Mutational analysis of a minibinder modelled against a DUF3253 domain-containing protein

The starting design is an 80-residue helical minibinder that lies against a DUF3253 domain-containing protein from Pseudomonadota. All structures and binding outcomes here are computed predictions, not measurements.

Target: MIDSDPIDRISAAIMDYLAIRPQAADSLEGIHHWWINWAGQEAPLEMTQLALESLAAKGQLQVRLLAGREIWSRAPAKQG

Starting design: NNIKYNPEGFKKRLELFREYVKELKKEFKEYLEKREDFSEKEIEELMEMFEDYFEMLEDEGILFDEESLREIFLEILEEN

Predicted structure:
């Protein structure tokens, strides 16, 4: 069992933030700097991007274009 | 000392967003007023578009940083 890799921890922080603020949406940089408490261990921005892409691939986040920018938010519930 | 969600992130992001919007609205209006290619009516219409857009962002929880808001202003302006 592999736990605690940085992408998993970043992913958990993102989803914990959304559990408190379900309507939050932001760019990669906004999420990186404002949704995550790095505790002095800030990863490169690319690690946050990988976490976001992983969460979207799992159906937990969606990405959309807003004014030419990629905006990440909670994936809609499966409602037909 | 582990990476966690930022419990103060949303409040601080919202405070910054509101400060950016306040400052940028003043800056954008002054910029448009100094240009020779817009009438007073056109400036009023553009500022209303920007204000509506910024209000929609806040309502949807999309709390862009100052650079992103400035780029949106410039993109909307270029289309007109």
């Amino acid at each position: 069992m592999i736990d605690s890799d940085p992408i998993d921890r970043i992913s958990a922080a993102i989803m914990d933030y959304l559990a408190i603020r379900p309507q939050a949406a932001d760019s990669l940089e906004g999420i990186h700097h404002w949704w995550i408490n790095w505790a002095g261990q800030e990863a490169p921005l690319e690690m946050t991007q990988l976490a976001l892409e992983s969460l979207a691939a799992k159906g937990q986040l969606q990405v959309r274009l807003l004014a030419g920018r990629e905006i990440w938010s909670r994936a809609p519930a499966k409602q037909g | 000392n582990n990476i966690k969600y930022n419990p103060e992130g949303f409040k601080k992001r919202l405070e910054l967003f509101r400060e950016y919007v306040k400052e940028l609205k003043k800056e954008f209006k002054e910029y448009l007023e100094k240009r020779e290619d817009f009438s007073e009516k056109e400036i009023e219409e553009l500022m209303e578009m920007f204000e509506d857009y910024f209000e929609m962002l806040e309502d949807e929880g999309i709390l862009f940083d100052e650079e992103s808001l400035r780029e949106i202003f410039l993109e909307i302006l270029e289309e007109n």

In the binder's N-terminal loop, Ile3 rests on target Trp38, Tyr5 covers target Ala13, Asp16, Tyr17 and Ile20, and Asn6 hydrogen-bonds to the backbone of target Trp34 and Trp35. In its first helix, Phe10 meets target Tyr17 and Arg21, Arg13 pairs with target Asp26, and Lys12, Arg13 and Leu16 gather around target Trp34. The loop after the second helix, together with the third helix, faces target Ala25 and the strand residues Leu66, Arg69 and Ile71.

Each mutant is made from, and compared with, the best design so far, called the incumbent. Mutations always refer to the binder.

(1) For Ile3Leu, predicted binding to the target is lower. Leucine keeps this loop position's contact with target Trp38 and also reaches target Arg9, Ile10, Ala13 and Ile36. The wider contact does not account for the decline, and shows that touching more residues need not improve a design. Ile3 stays.

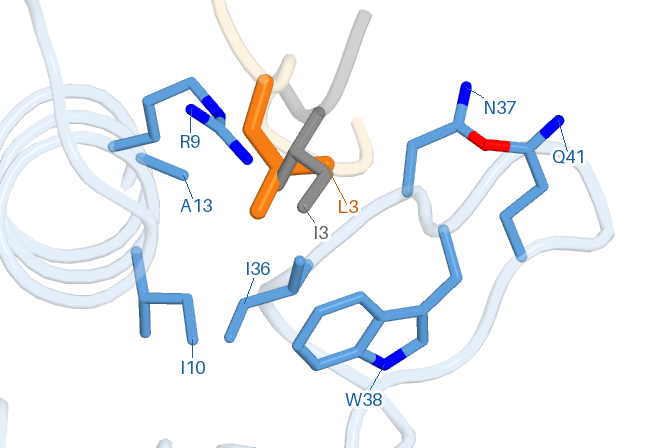
Ile3Leu near target Arg9, Ile10, Ala13, Ile36 and Trp38, with the old side chain gray, the new one orange and target residues blue. Throughout, dashed lines are the polar contacts of just the one model drawn; the text counts only contacts that most of the models share.

(2) If the binder takes on Asn1Ser + Glu71Ala, its engagement with the target will likely be enhanced. The N-terminal residue only grazes the target before and after. In the third helix, alanine gives up the glutamate's salt bridge to target Arg69. Binder Glu60 also loses its salt bridge to target Arg64, and binder Ile62 leaves target Leu66 and Ile71. These losses do not explain the gain, and neither mutation is isolated. Both are carried forward.

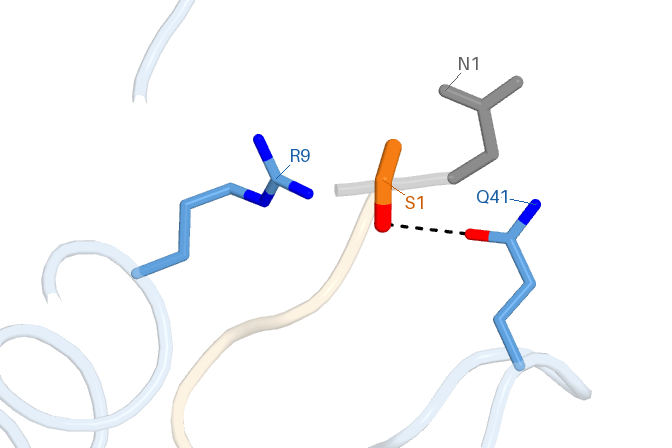
Asn1Ser near target Arg9 and Gln41, with the old binder superposed on the new pose.

(3) With Phe10Leu + Glu67Trp in place, predicted binding is much weaker than for the incumbent. Binder Phe10 lies against target Tyr17 and Arg21, whereas binder Glu67, in the third helix, only brushes target Arg69. The mutant cannot be placed reliably on the target, so its contacts are unknown. Losing the ring or adding a bulky indole could be responsible, and both mutations are dropped.

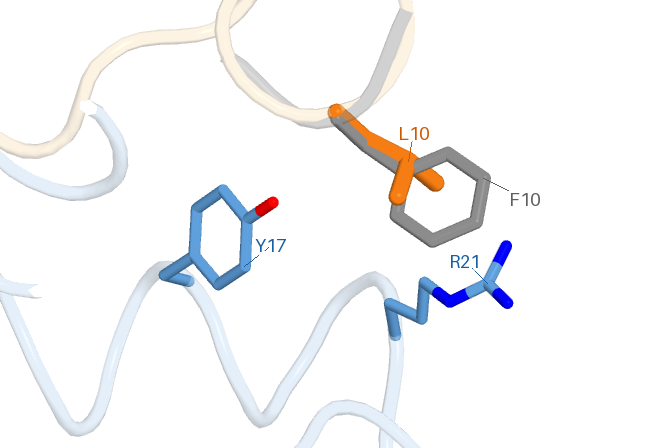
Phe10Leu with target Tyr17 and Arg21.

(4) Once Gly61Glu is made, the binder is expected to grip the target more tightly than the incumbent does. This loop residue keeps its backbone hydrogen bond to target Ala25, while the new side chain forms a salt bridge with target Arg21 and rests on target Gln23. Binder Ile62 shifts from target Ala25 back to target Leu66 and Ile71. A side chain probably helps by reaching polar surface that glycine leaves unused. Glu61 is retained.

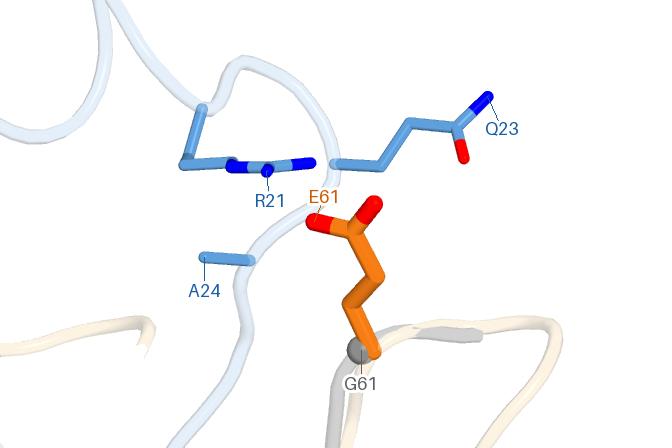
Gly61Glu with target Arg21, Gln23 and Ala24.

(5) Predicted binding after Asn6Leu is far weaker. The asparagine hydrogen-bonds to the backbone of target Trp34 and Trp35 and nestles against target Trp35, Ile36 and Asn37. Leucine retains only a glancing contact with target Asn37, and binder Phe10 loses its hold on target Tyr17. The asparagine's amide, which leucine lacks, appears to anchor the N-terminal loop. Asn6 stays.

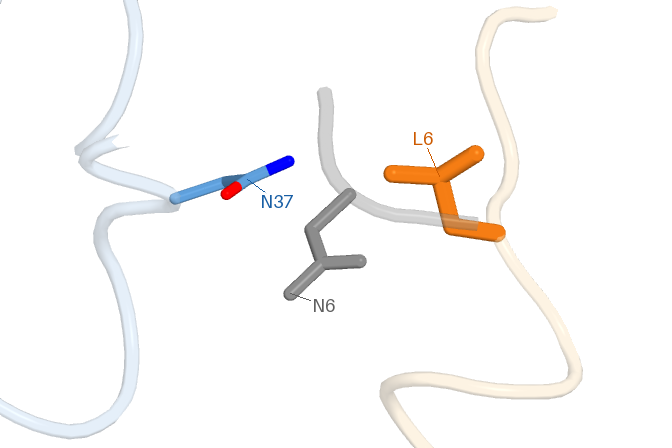
Asn6Leu near target Asn37, with the old binder superposed on the new pose.

(6) For Phe64Arg, computed binding to the target is much lower. Both side chains reach from the loop to target Leu66 and Ile71, but in the mutant binder Ile62 loses those same residues and binder Phe10 no longer lies against target Tyr17. A charged group is plausibly a poor match for this hydrophobic patch, and a new salt bridge from binder Asp65 to target Arg69 does not compensate. The mutation is discarded.

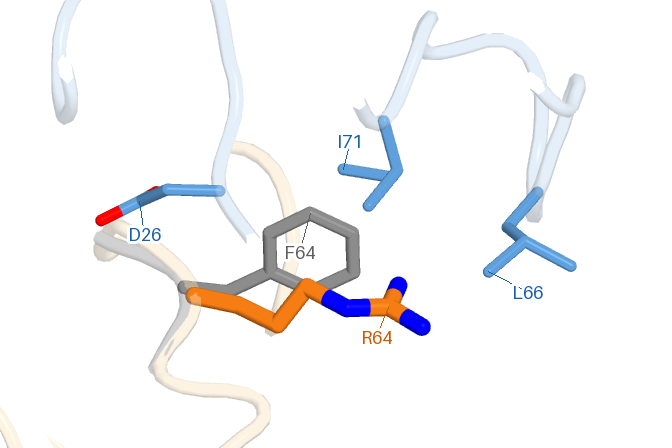
Phe64Arg with target Asp26, Leu66 and Ile71.

(7) If the binder takes on Glu61Arg, its engagement with the target will likely be impaired. Arginine preserves the contact with target Gln23 and the backbone bond to target Ala25, but the salt bridge to target Arg21 disappears. Placing a positive charge near that arginine may add repulsion. Glu61 stays.

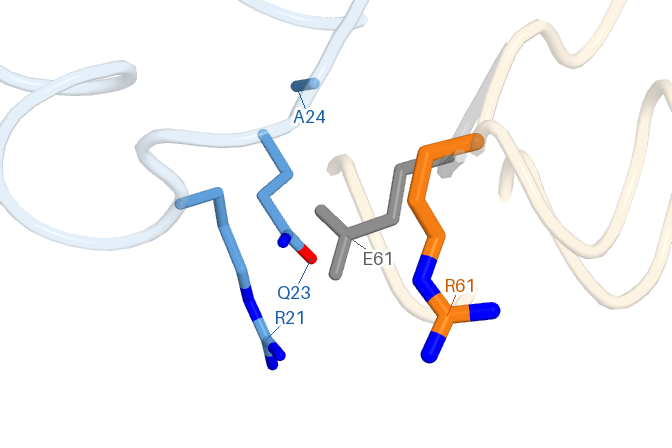
Glu61Arg with target Arg21, Gln23 and Ala24.

(8) With Tyr5Glu + Glu61Gly in place, predicted binding is far weaker than for the incumbent. At binder position 5, glutamate still meets target Asp16, Tyr17 and Ile20, but loses target Ala13 and substitutes an acid for a ring beside an aspartate. Gly61 only skims target Ala24, without the bonds to target Arg21 and Ala25. This reversal of mutant 4 probably contributes, so the cost of Tyr5Glu alone is unknown. Neither is kept.

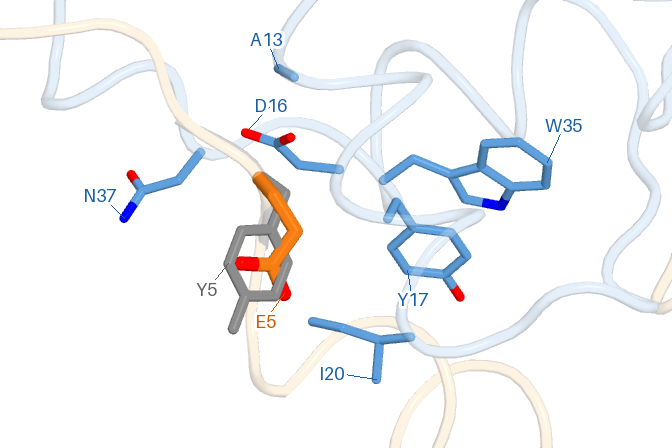
Tyr5Glu with target Ala13, Asp16, Tyr17 and Ile20.

(9) Once Lys12Gln is made, the binder is expected to grip the target about as tightly as the incumbent does. Both side chains extend from the first helix to lie on target Trp34. The contact seems to need their aliphatic stems more than a positive charge. The incumbent keeps Lys12.

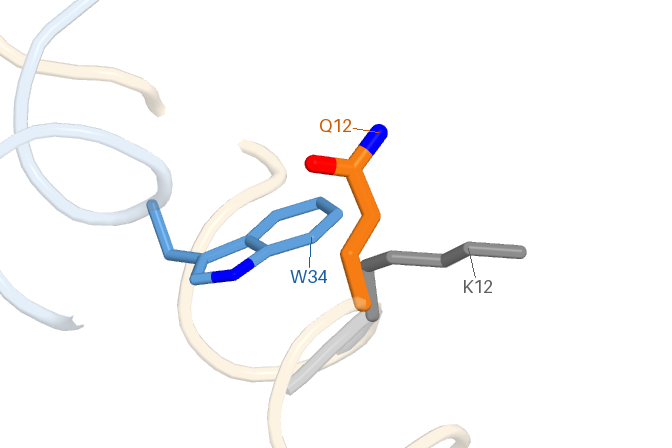
Lys12Gln with target Trp34.

(10) Predicted binding after Phe10Tyr is essentially the same. Tyrosine keeps the backbone hydrogen bond to target Tyr17 and the contact with target Arg21, to which it adds a hydrogen bond. It no longer lies against target Tyr17, however, and binder Glu75 leaves target Ala67. The gains and losses may cancel. Phe10 stays.

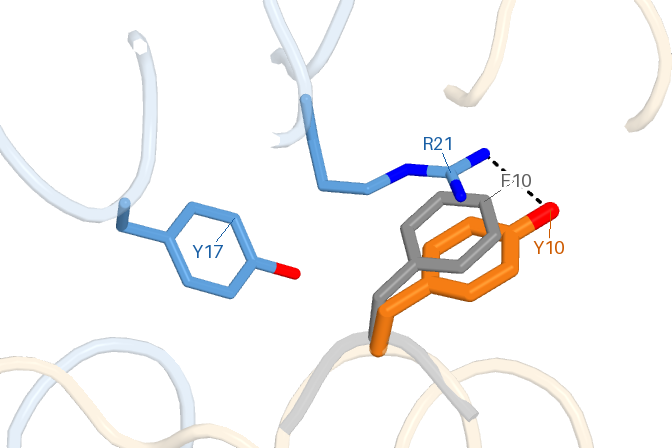
Phe10Tyr with target Tyr17 and Arg21.

(11) For Ile62Thr, predicted binding to the target is higher. Isoleucine touches target Leu66 and Ile71, whereas threonine touches target Ala25 and Ile71. Binder Leu63 gains a backbone hydrogen bond to target Ala25, binder Asp65 pairs with target Arg69, and binder Ile72 takes up target Leu66. The smaller, more polar residue may let the loop settle more closely. Thr62 joins the incumbent.

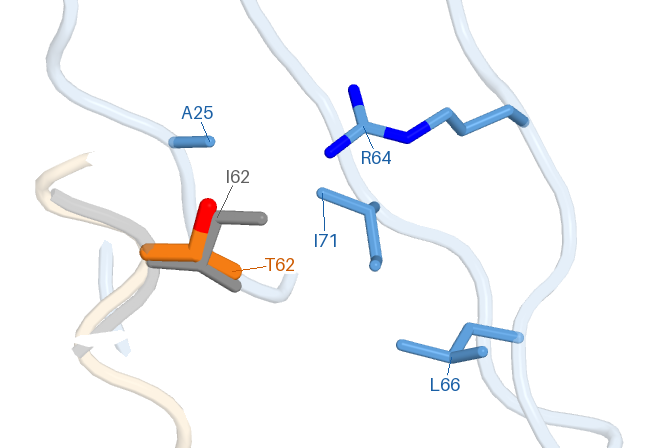
Ile62Thr with target Ala25, Arg64, Leu66 and Ile71.

(12) If the binder takes on Ser68Thr, its engagement with the target will likely be impaired. Both residues, in the third helix, touch and hydrogen-bond to target Arg69. Elsewhere, binder Phe10 loses target Tyr17, binder Glu61 loses target Gln23, and binder Asp65 comes close to the like charge of target Glu29. The added methyl group may nudge the whole binder out of position. Ser68 stays.

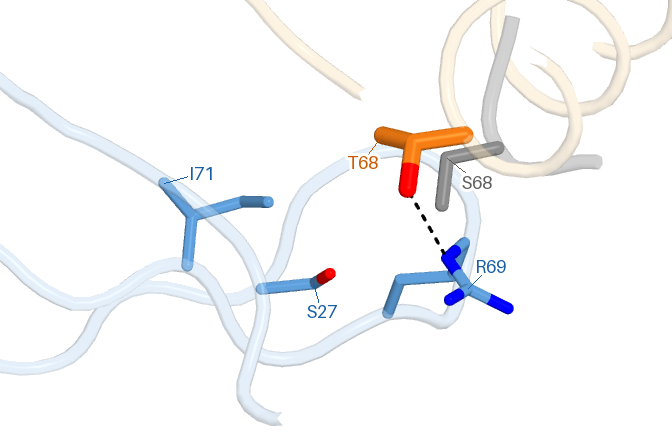
Ser68Thr with target Ser27, Arg69 and Ile71.

(13) With Phe64Tyr in place, predicted binding is much weaker than for the incumbent. By this stage the phenylalanine spans target Asp26, Ser27, Leu66, Arg69 and Ile71. Of these, tyrosine keeps only Leu66 and Ile71, although it hydrogen-bonds to target Arg64. Binder Glu61 loses target Gln23 and its backbone bond to target Ala25. As with arginine, a longer side chain with a polar tip seems to disturb this loop. The mutation is discarded.

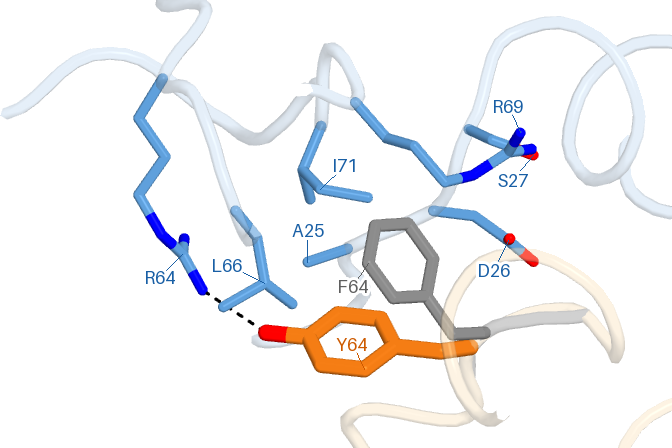
Phe64Tyr with target Ala25, Asp26, Ser27, Arg64, Leu66, Arg69 and Ile71.

(14) Once Arg13Lys + Glu67Lys is introduced, the binder is expected to grip the target more loosely than the incumbent does. Lys13 reproduces the arginine's salt bridge to target Asp26 and its contact with target Trp34. Binder Glu67, by now paired with target Arg69, becomes a lysine that merely rests against it, and binder Phe64 loses that arginine too. Either the lost charge pair or the lost guanidinium group could matter. The pair is not adopted.

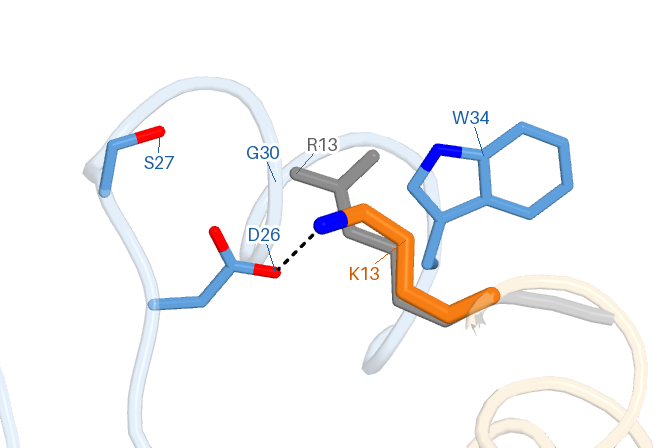
Arg13Lys with target Asp26, Ser27, Gly30 and Trp34.

(15) Predicted binding after Phe64Val + Glu67Lys is stronger. Valine reduces the ring's broad contact to target Ile71 alone, and Lys67 again touches target Arg69 without a salt bridge. Binder Thr62 leaves target Ile71 and hydrogen-bonds to target Arg64. A compact hydrophobic residue may give the loop room to adjust. Lys67 thus occurs in both a losing and a winning pair, and neither mutation here is tested alone. Both are carried forward.

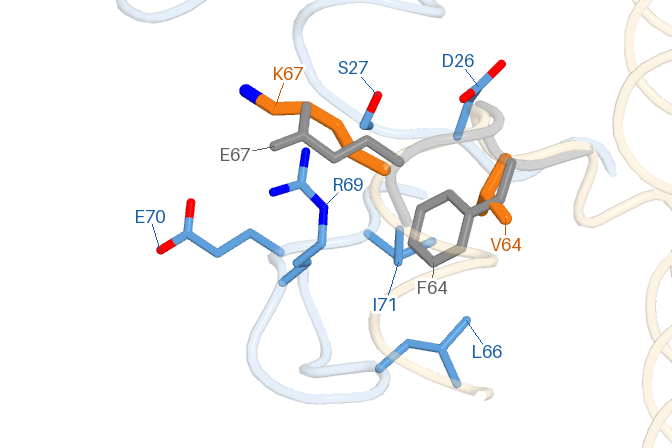
Phe64Val + Glu67Lys with target Asp26, Ser27, Leu66, Arg69 and Ile71.

(16) For Glu61Gln, predicted binding to the target is steady. Glutamine forfeits the salt bridge to target Arg21 but hydrogen-bonds to target Gln23, still resting on it and keeping the backbone bond to target Ala25. Taken with the glycine and arginine results, this suggests that the position wants a polar side chain that is not positive, and that the salt bridge is replaceable. Glu61 stays.

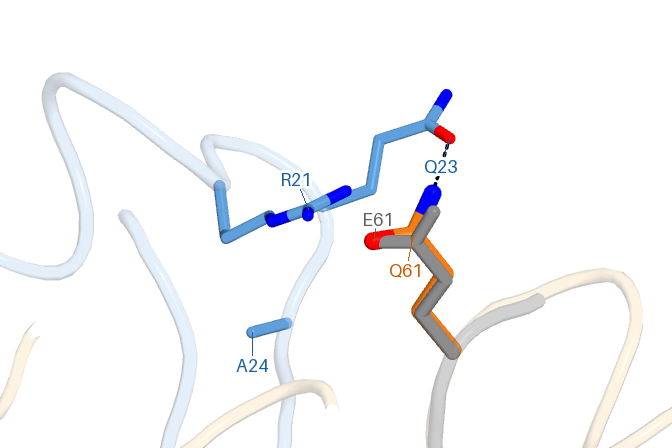
Glu61Gln with target Arg21, Gln23 and Ala24.

(17) If the binder takes on Phe10His, its engagement with the target will likely be preserved. Like phenylalanine, histidine lies against target Arg21 while its backbone hydrogen-bonds to target Tyr17. Since tyrosine is also tolerated, a flat ring of varying polarity appears sufficient. Phe10 stays.

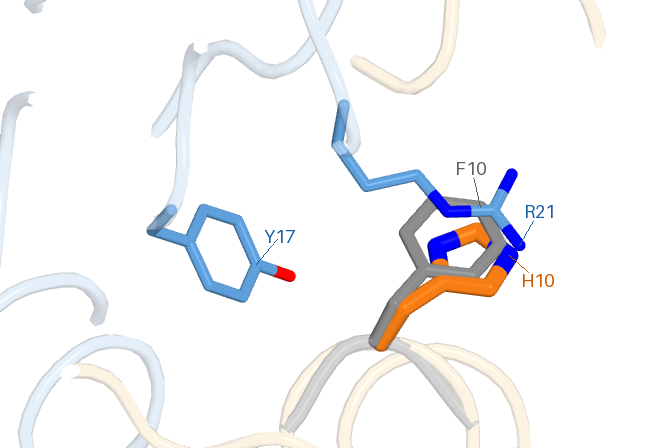
Phe10His with target Tyr17 and Arg21.

The best design overall is mutant 15, which carries Asn1Ser + Gly61Glu + Ile62Thr + Phe64Val + Glu67Lys + Glu71Ala. It is predicted to bind far better than the starting design, and its interface is modelled with confidence.

Final design: SNIKYNPEGFKKRLELFREYVKELKKEFKEYLEKREDFSEKEIEELMEMFEDYFEMLEDEETLVDEKSLRAIFLEILEEN

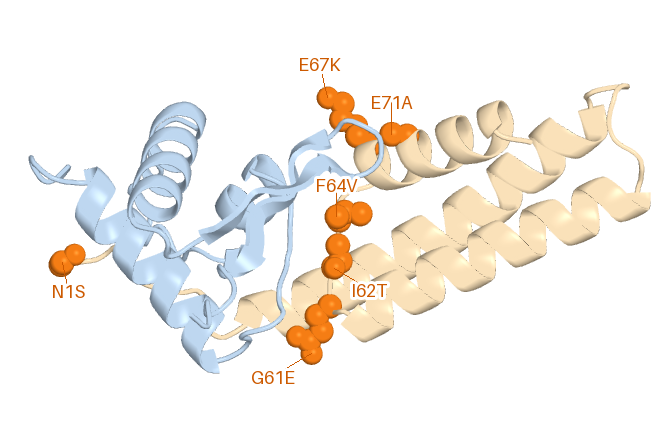
The final complex, with the target pale blue, the binder pale orange and side chains that differ from the start shown as orange spheres.

The predictions favor a binder that holds this target in two regions. In the N-terminal region, they favor Asn6 bonded to the backbone of target Trp34 and Trp35, isoleucine over leucine at position 3, and lysine or glutamine at position 12, against target Trp34. Binder position 10 accepts phenylalanine, tyrosine or histidine beside target Arg21. Binder Tyr5, over target Tyr17 and Ile20, and binder Arg13, paired with target Asp26, are prudent to keep, although each is changed only alongside another mutation.

In the second region, the predictions favor backbone bonds from binder residues 61 and 63 to target Ala25, with glutamate or glutamine at 61 and threonine at 62. Binder position 64 suits a nonpolar side chain against target Ile71, with valine favored when accompanied by Lys67, and binder position 68 suits serine beside target Arg69. They disfavor leucine at 6, glycine or arginine at 61, arginine or tyrosine at 64, and threonine at 68. Extra contacts and salt bridges do not reliably improve predicted binding, and are best avoided when they come at the expense of the backbone hydrogen bonds that seat the two loops.